Side-chain edits in a minibinder directed at an ImmA/IrrE family metallo-endopeptidase

The target was an ImmA/IrrE family metallo-endopeptidase from a Peptococcaceae bacterium, or possibly one domain of it. Its site comprised several strands and neighbouring loops, with aromatic, aliphatic and charged side chains.

Target sequence: MIQLHWAINRAFEVLEKYDLWDTYVGLRQLRMICDNQDVYYTTFPFRGRIRERYVRTSDDIKVLTVDRRALGDTAMHKHLIAHGLGHHFLHQGNHCHLHTLYLDKQEIEAEQFAAVLLVPPGVLRSEDSWTPKKIALRCRVPTNVAARRFRIMERVGM

Starting binder, 89 residues: MSPNEELRKLLDKAKDLFRDFKDGEEKAKNKEELRKIARRLYEKIEKVYEEVEELEKKHPGEIDKTIKRQIIILVVYADASLEDVEEDQ

Predicted structure:
């Protein structure tokens, strides 16, 4: 039990808070969390490698901007929202200033959070054998997210 | 002029800056030219945001949050646009 990352534990707490422990987490559920957390969701036609941006101002205005190119790809769309929610729940937010970047460690933490949020433990418990491919198909998440979730399940048992 | 009328002017100014950026982005011949216009947008939008903060200090509790959020969204877009161009080096 001591092997749990705090990002993984935080995702468990969020799943419990929103009663998502054993349910499919889709765009509707993710947008409900955004609304409940007063995180304003919007899209932008990014042109390069940036796909998502979460910003929190000093007066607590919170904005999650998702790459418009992802809207036709449900798995990627869910991943980007969950990643931004990772920064929201794990990292005290950045002030709205023009070059705020998260540390590499914080990006890894957001990815761990996203993998658990998108693939709840109760869903994994519903079957006896999983592969990353099976997780990706069942939960509609990108293969790299599914692979990360699979490794988390092997490490922590849930 | 009321503080929210001033805030709407600041929003309009931010929108105009973005329109100019988008026009310049369409006409940019190379990445260095795109970088210059993205940085110019960033610098000008930063000044707009500073004016929003000054307005709030003069009129605490009177600022329309919806209008302010729209300005913040444009600031986020400008920051992302500049970072996107610079990261793609």
């Amino acid at each position: 039990m001591i092997q749990l990352h705090w990002a993984i534990n935080r995702a468990f707490e969020v799943l419990e808070k929103y009663d998502l422990w054993d349910t499919y987490v889709g765009l509707r559920q993710l947008r409900m969390i955004c609304d409940n957390q007063d995180v304003y969701y919007t899209t932008f036609p990014f042109r390069g490698r940036i796909r998502e941006r979460y910003v929190r101002t000093s007066d607590d205005i919170k904005v999650l901007t998702v790459d418009r190119r992802a809207l036709g790809d449900t798995a990627m769309h869910k991943h980007l929202i969950a990643h931004g929610l990772g920064h929201h729940f794990l990292h005290q937010g950045n002030h709205c200033h023009l070059h705020t970047l998260y540390l590499d460690k914080q990006e890894i933490e957001a990815e761990q959070f996203a993998a658990v949020l998108l693939v709840p433990p109760g869903v994994l418990r519903s079957e006896d054998s999983w592969t990353p491919k099976k997780i990706a198909l069942r939960c509609r998440v990108p293969t790299n997210v599914a692979a990360r979730r699979f490794r988390i399940m092997e490490r922590v048992g849930m | 002029m009321s503080p929210n009328e001033e805030l709407r002017k600041l929003l309009d100014k931010a929108k105009d800056l973005f329109r100019d950026f988008k026009d310049g982005e369409e006409k940019a011949k190379n990445k260095e030219e795109l970088r210059k216009i993205a940085r110019r947008l960033y610098e000008k939008i930063e000044k707009v945001y500073e004016e929003v903060e000054e307005l709030e200090k003069k009129h605490p509790g009177e600022i329309d949050k919806t209008i302010k959020r729209q300005i913040i969204i444009l600031v986020v877009y400008a920051d992302a646009s500049l970072e996107d161009v610079e990261e793609d080096q």

All structures and binding effects described here were computed, not measured. The binder met the target mainly through its third helix. Each trial edited the best design so far, termed the parent sequence, and edited residues always belong to the binder.

1. Phe18Tyr/Lys68Pro/Leu82Phe changed three contacts. Phe18 had rested on target Phe44, Lys68 had paired with target Asp59 and lain against Ile61, and Leu82 had grazed target His99. Following these edits, the target was predicted to be bound worse than by the parent sequence. No reliable pose emerged. Proline, which lacks a backbone amide hydrogen, may have disrupted the third helix, although its effect was not isolated.

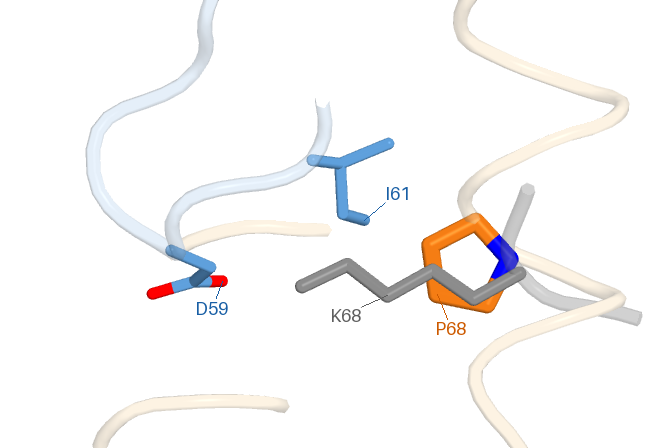
Lys68Pro beside target Asp59 and Ile61, with the old side chain gray, the new one orange and target residues blue. The close-ups each come from a single predicted structure, whose polar contacts are dashed; some don't hold up in repeat predictions, and the text doesn't count them.

2. Phe18Tyr/Ala80Ile altered Phe18 again, together with Ala80, which had touched target Phe46. This variant was predicted to bind far more tightly and became the parent sequence. Ile80 reached target Phe44, Phe46, Arg53 and Thr65, whereas Tyr18 only brushed Phe44. The larger, branched side chain probably filled space that alanine had left empty, though the two edits were not separated.

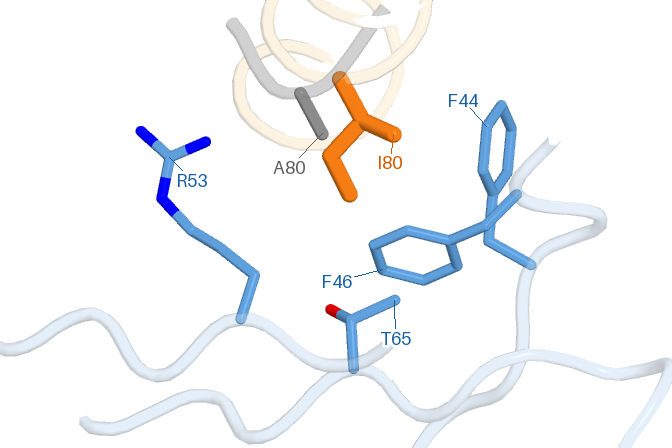
Ala80Ile with target Phe44, Phe46, Arg53 and Thr65.

3. Lys65Glu/Ile73Leu/Ile80Met replaced a lysine hydrogen-bonded to the backbone of target Asp59, an isoleucine against target Tyr40 and Val63, and the newly introduced Ile80. Versus the parent sequence, computed binding was far worse. The variant could not be placed with confidence. Repulsion between Glu65 and target Asp59, or a poorer fit of either new hydrophobic side chain, could have been responsible.

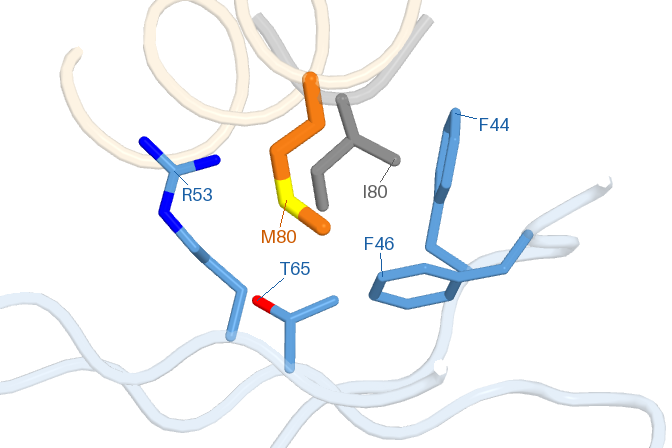
Ile80Met, superimposed on the parent's pose, with target Phe44, Phe46, Arg53 and Thr65.

4. Arg69Lys/Asp84Glu preserved both charges. Arg69 had lain across target Tyr40 and Ile61, while Asp84 had contacted target Arg47 and hydrogen-bonded to its backbone. In predicted binding, the variant was about on par with the parent sequence, which was retained. Both new residues kept these contacts, and Glu84 also reached target Phe46, while binder Glu87 left target Gly48. Such conservative exchanges apparently preserved the essential chemistry.

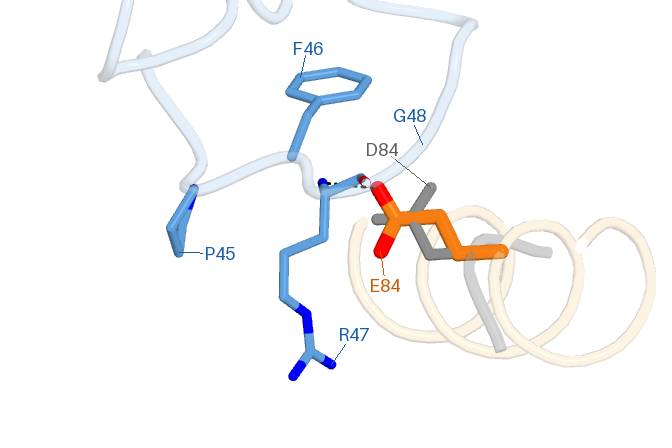
Asp84Glu with target Pro45, Phe46, Arg47 and Gly48.

5. Glu83Ile/Asp84Glu combined the same exchange at position 84 with removal of Glu83, which had formed a salt bridge with target Arg53. In the model, the edits left the binder better at binding the target, and both were carried forward. Ile83 settled against target Ile50, His99 and Leu101, and Glu84 bonded to the backbone of target Arg47 and Gly48. Since Asp84Glu had brought no evident gain in trial 4, the new hydrophobic packing at position 83 was the likelier cause.

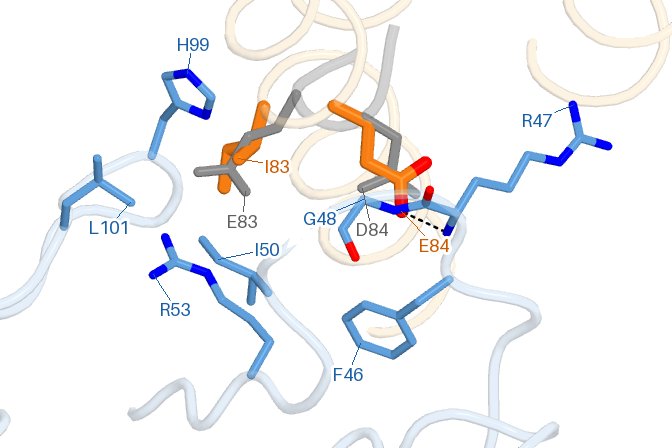
Glu83Ile and Asp84Glu with target Phe46, Arg47, Gly48, Ile50, Arg53, His99 and Leu101.

6. Tyr77Ile/Glu87Asp altered two hydrogen-bonding residues. Tyr77 had bonded to target Thr42 and the Thr43 backbone while resting on Phe44, and Glu87 had bonded to the backbone of target Arg49. The computed verdict was an impaired binder. Ile77 kept only the Phe44 contact, and Asp87 formed a salt bridge with Arg49 instead. That ion pair may not have compensated for the lost hydrogen bonds.

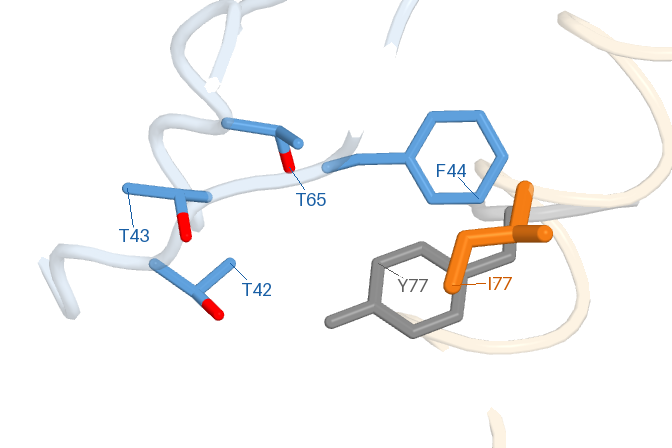
Tyr77Ile with target Thr42, Thr43, Phe44 and Thr65.

7. Arg69Ala/Tyr77Lys removed the arginine spanning target Tyr40 and Ile61, along with the tyrosine bonded to target Thr42 and Thr43. After these edits, the target was expected to be bound far worse than by the parent sequence. Ala69 reached only Tyr40, Lys77 touched Phe44 without either hydrogen bond, and binder Ile73 lost contact with Tyr40. Weakening two holds on the strands at once plausibly explained the size of the loss.

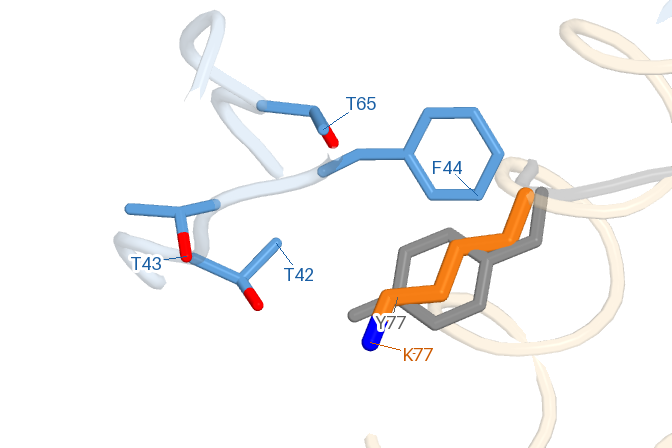
Tyr77Lys with target Thr42, Thr43, Phe44 and Thr65.

8. Glu56Asn/Ile73Ala/Tyr77Lys neutralised a glutamate close to target Asp59, shortened the side chain against target Tyr40 and Val63, and again replaced the hydrogen-bonding tyrosine. The variant was predicted to bind less tightly than the parent sequence. Ala73 scarcely reached its partners, and Lys77 again kept only target Phe44. Any relief of repulsion by Asn56 was presumably outweighed by these losses.

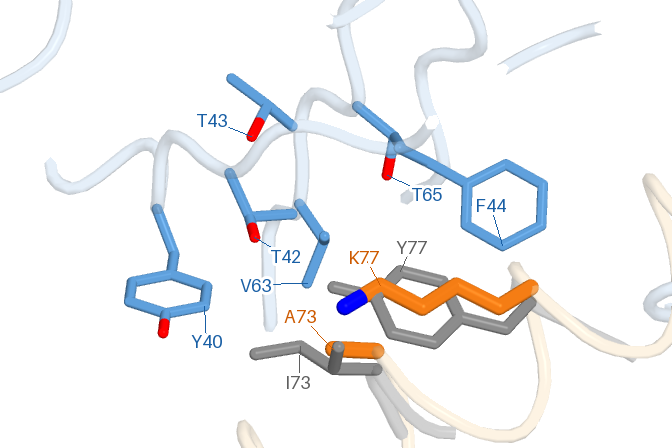
Tyr77Lys and Ile73Ala with target Tyr40, Thr42, Thr43, Phe44, Val63 and Thr65.

9. Lys65Asn/Leu82Gln introduced two amides. Lys65 had engaged target Asp59 by a salt bridge and a backbone hydrogen bond and had touched Ile61, while Leu82 had rested on target His99. Relative to the parent sequence, modelled binding was worse. Asn65 made no persistent contact, whereas Gln82 stayed on His99. Asparagine was probably too short, as well as uncharged, to stand in for lysine.

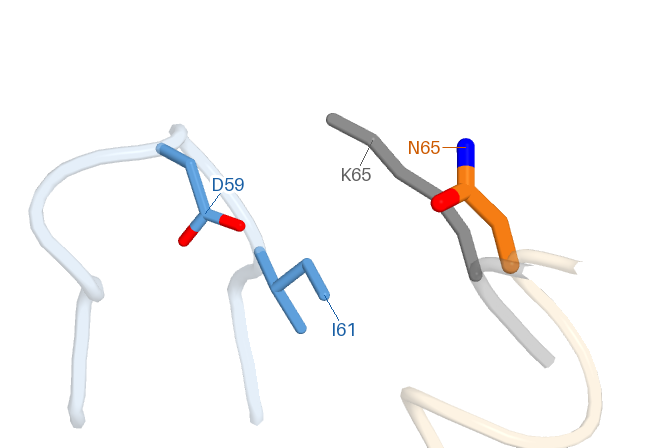
Lys65Asn with target Asp59 and Ile61.

10. Tyr49Phe/Lys65Phe changed a tyrosine that had grazed target Thr57 and Asp59, and the lysine paired with Asp59. In predicted binding, the variant was far inferior to the parent sequence. Phe49 had no stable partner, and Phe65 retained only target Ile61. As with asparagine, binder Arg69 also lost Ile61. Hydrophobic contact thus seemed a poor substitute for the lysine's polar interactions, although the missing Tyr49 hydroxyl may have contributed.

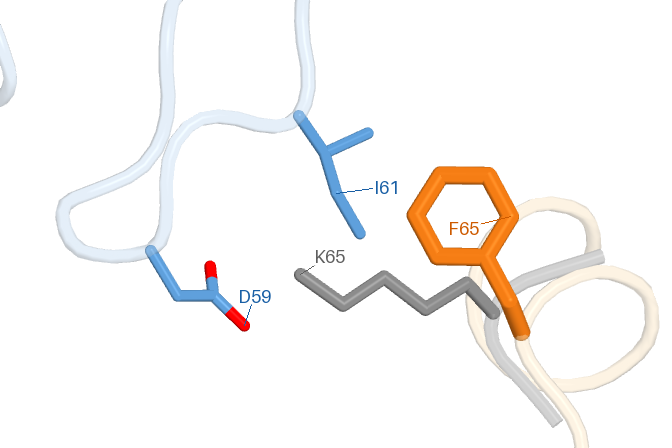
Lys65Phe with target Asp59 and Ile61.

11. Lys9Ala/Glu56Asn/Asp79Ser removed three charges. Lys9 had made no lasting target contact, Glu56 had sat near the like charge of target Asp59, and Asp79 had formed a salt bridge with target Arg53 and a hydrogen bond with His99. The model suggested a better binder, and this became the parent sequence. Ser79 kept the His99 bond, Asn56 only brushed Asp59, and Ala9 remained out of contact. Reduced repulsion, or a lower cost of burying serine than aspartate, may have helped. The contacts did not settle this, since binder Glu53 now approached Asp59 and Lys65 lost its salt bridge.

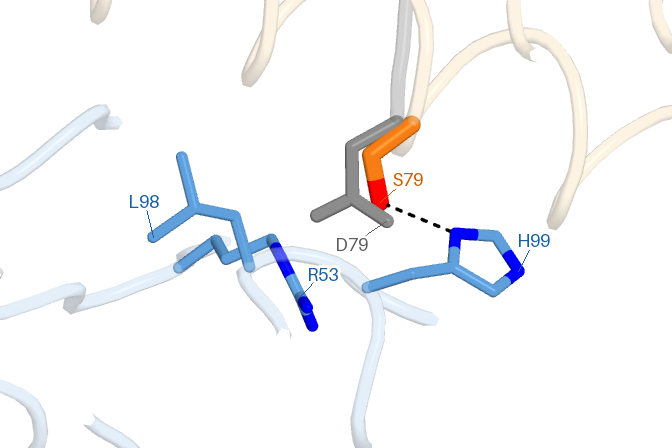
Asp79Ser with target Arg53, Leu98 and His99.

12. Lys68Glu/Tyr77Gln reversed a charge paired with target Asp59 and replaced the tyrosine bonded to target Thr42 and Thr43. The prediction was again compared with the parent sequence, and the verdict was weaker binding. Glu68 still touched target Ile61 but put a negative charge beside Asp59. Gln77, like isoleucine and lysine before it, kept only target Phe44. Repulsion and lost hydrogen bonds could both have contributed.

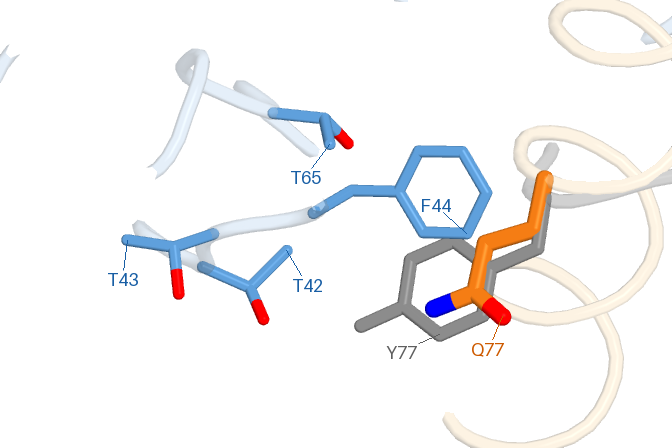
Tyr77Gln with target Thr42, Thr43, Phe44 and Thr65.

13. Glu87Met/Gln89Val altered the binder's tail, where Glu87 had lain against target Arg49 and bonded to its backbone, and Gln89 had lacked a stable partner. Following these edits, the target was predicted to be held less well. Met87 touched target Leu101 and bonded to Arg49 through its own backbone, while Val89 remained free. Binder Ser79 exchanged its bond to target His99 for bonds to Arg53 and the Leu98 backbone. These shifts offered no clear explanation.

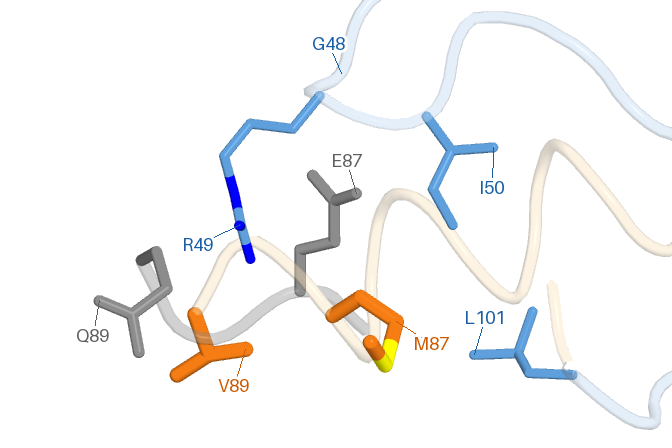
Glu87Met and Gln89Val with target Gly48, Arg49, Ile50 and Leu101.

14. Lys22Gln/Ile72Leu/Ile73Ala removed a positive charge near target Arg47 and changed two isoleucines, Ile72 on target Thr57 and Ile61, and Ile73 on target Tyr40 and Val63. The variant was expected to bind less tightly than the parent sequence. Gln22 made no lasting contact, and Leu72 extended to target Val63 and Leu98, but Ala73 only grazed Tyr40. As in trial 8, truncating position 73 probably left the strands poorly covered.

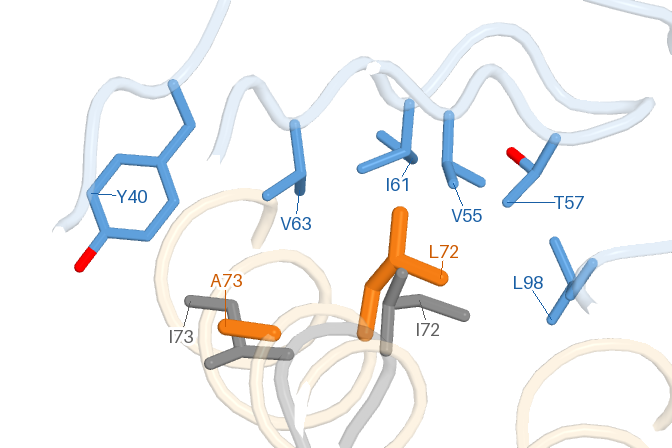
Ile72Leu and Ile73Ala with target Tyr40, Val55, Thr57, Ile61, Val63 and Leu98.

15. Glu46Leu/Arg69Gln replaced a glutamate at the fringe of target His97 and the arginine lying on target Tyr40 and Ile61. Against the parent sequence, computed binding was worse. Leu46 barely reached target His99 and Gln69 kept both packing partners, but binder Ser79 lost its bond to His99 and Leu82 lost contact with it. Those losses, or the missing charge at position 69, may have mattered.

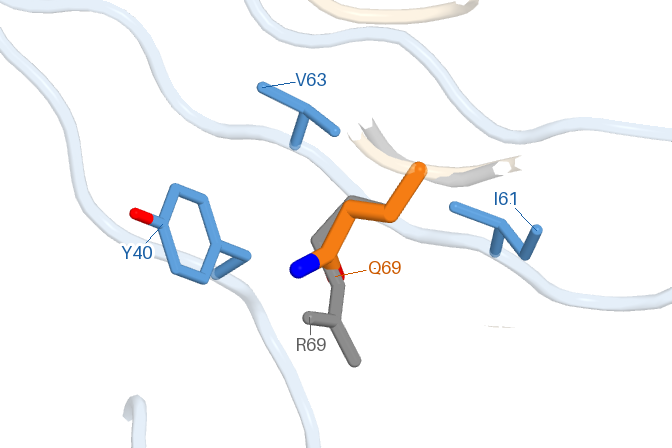
Arg69Gln with target Tyr40, Ile61 and Val63.

The best design was that of trial 11, carrying Lys9Ala/Phe18Tyr/Glu56Asn/Asp79Ser/Ala80Ile/Glu83Ile/Asp84Glu. It was predicted to bind far better than the starting binder, and its interface was modelled with confidence.

Final binder: MSPNEELRALLDKAKDLYRDFKDGEEKAKNKEELRKIARRLYEKIEKVYEEVEELNKKHPGEIDKTIKRQIIILVVYASISLIEVEEDQ

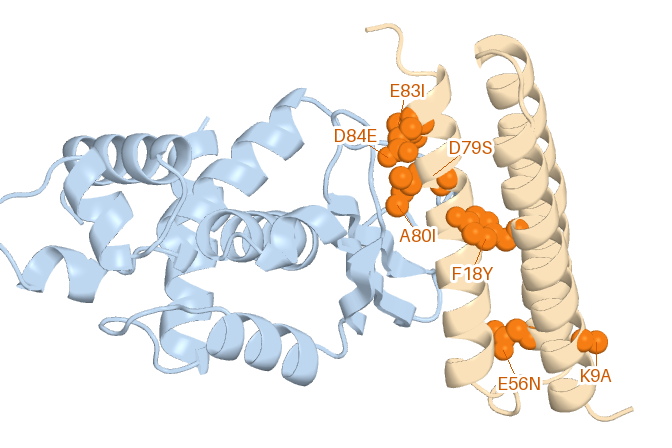
The final complex, with the target pale blue, the binder pale orange and side chains differing from the start as orange spheres.

Overall, the predictions favoured a helix presenting branched hydrophobic side chains: Ile72 and Ile73 over target Tyr40, Thr57, Ile61 and Val63, Ile80 against target Phe44, Phe46 and Arg53, and Ile83 near target His99. They favoured tyrosine at position 77, the only residue tried there that hydrogen-bonded to target Thr42 and Thr43. Lysines at 65 and 68 suited the surroundings of target Asp59, and a long basic side chain suited position 69. Glutamates at 84 and 87 engaged the backbone of the target loop from Arg47 to Arg49, and serine at 79 sufficed for His99, so salt bridges to Arg53 appeared dispensable. Although edits were always tested in combination, the predictions argued against proline within the third helix, negative charge near target Asp59, alanine at 69 or 73, and replacement of Lys65 or Tyr77.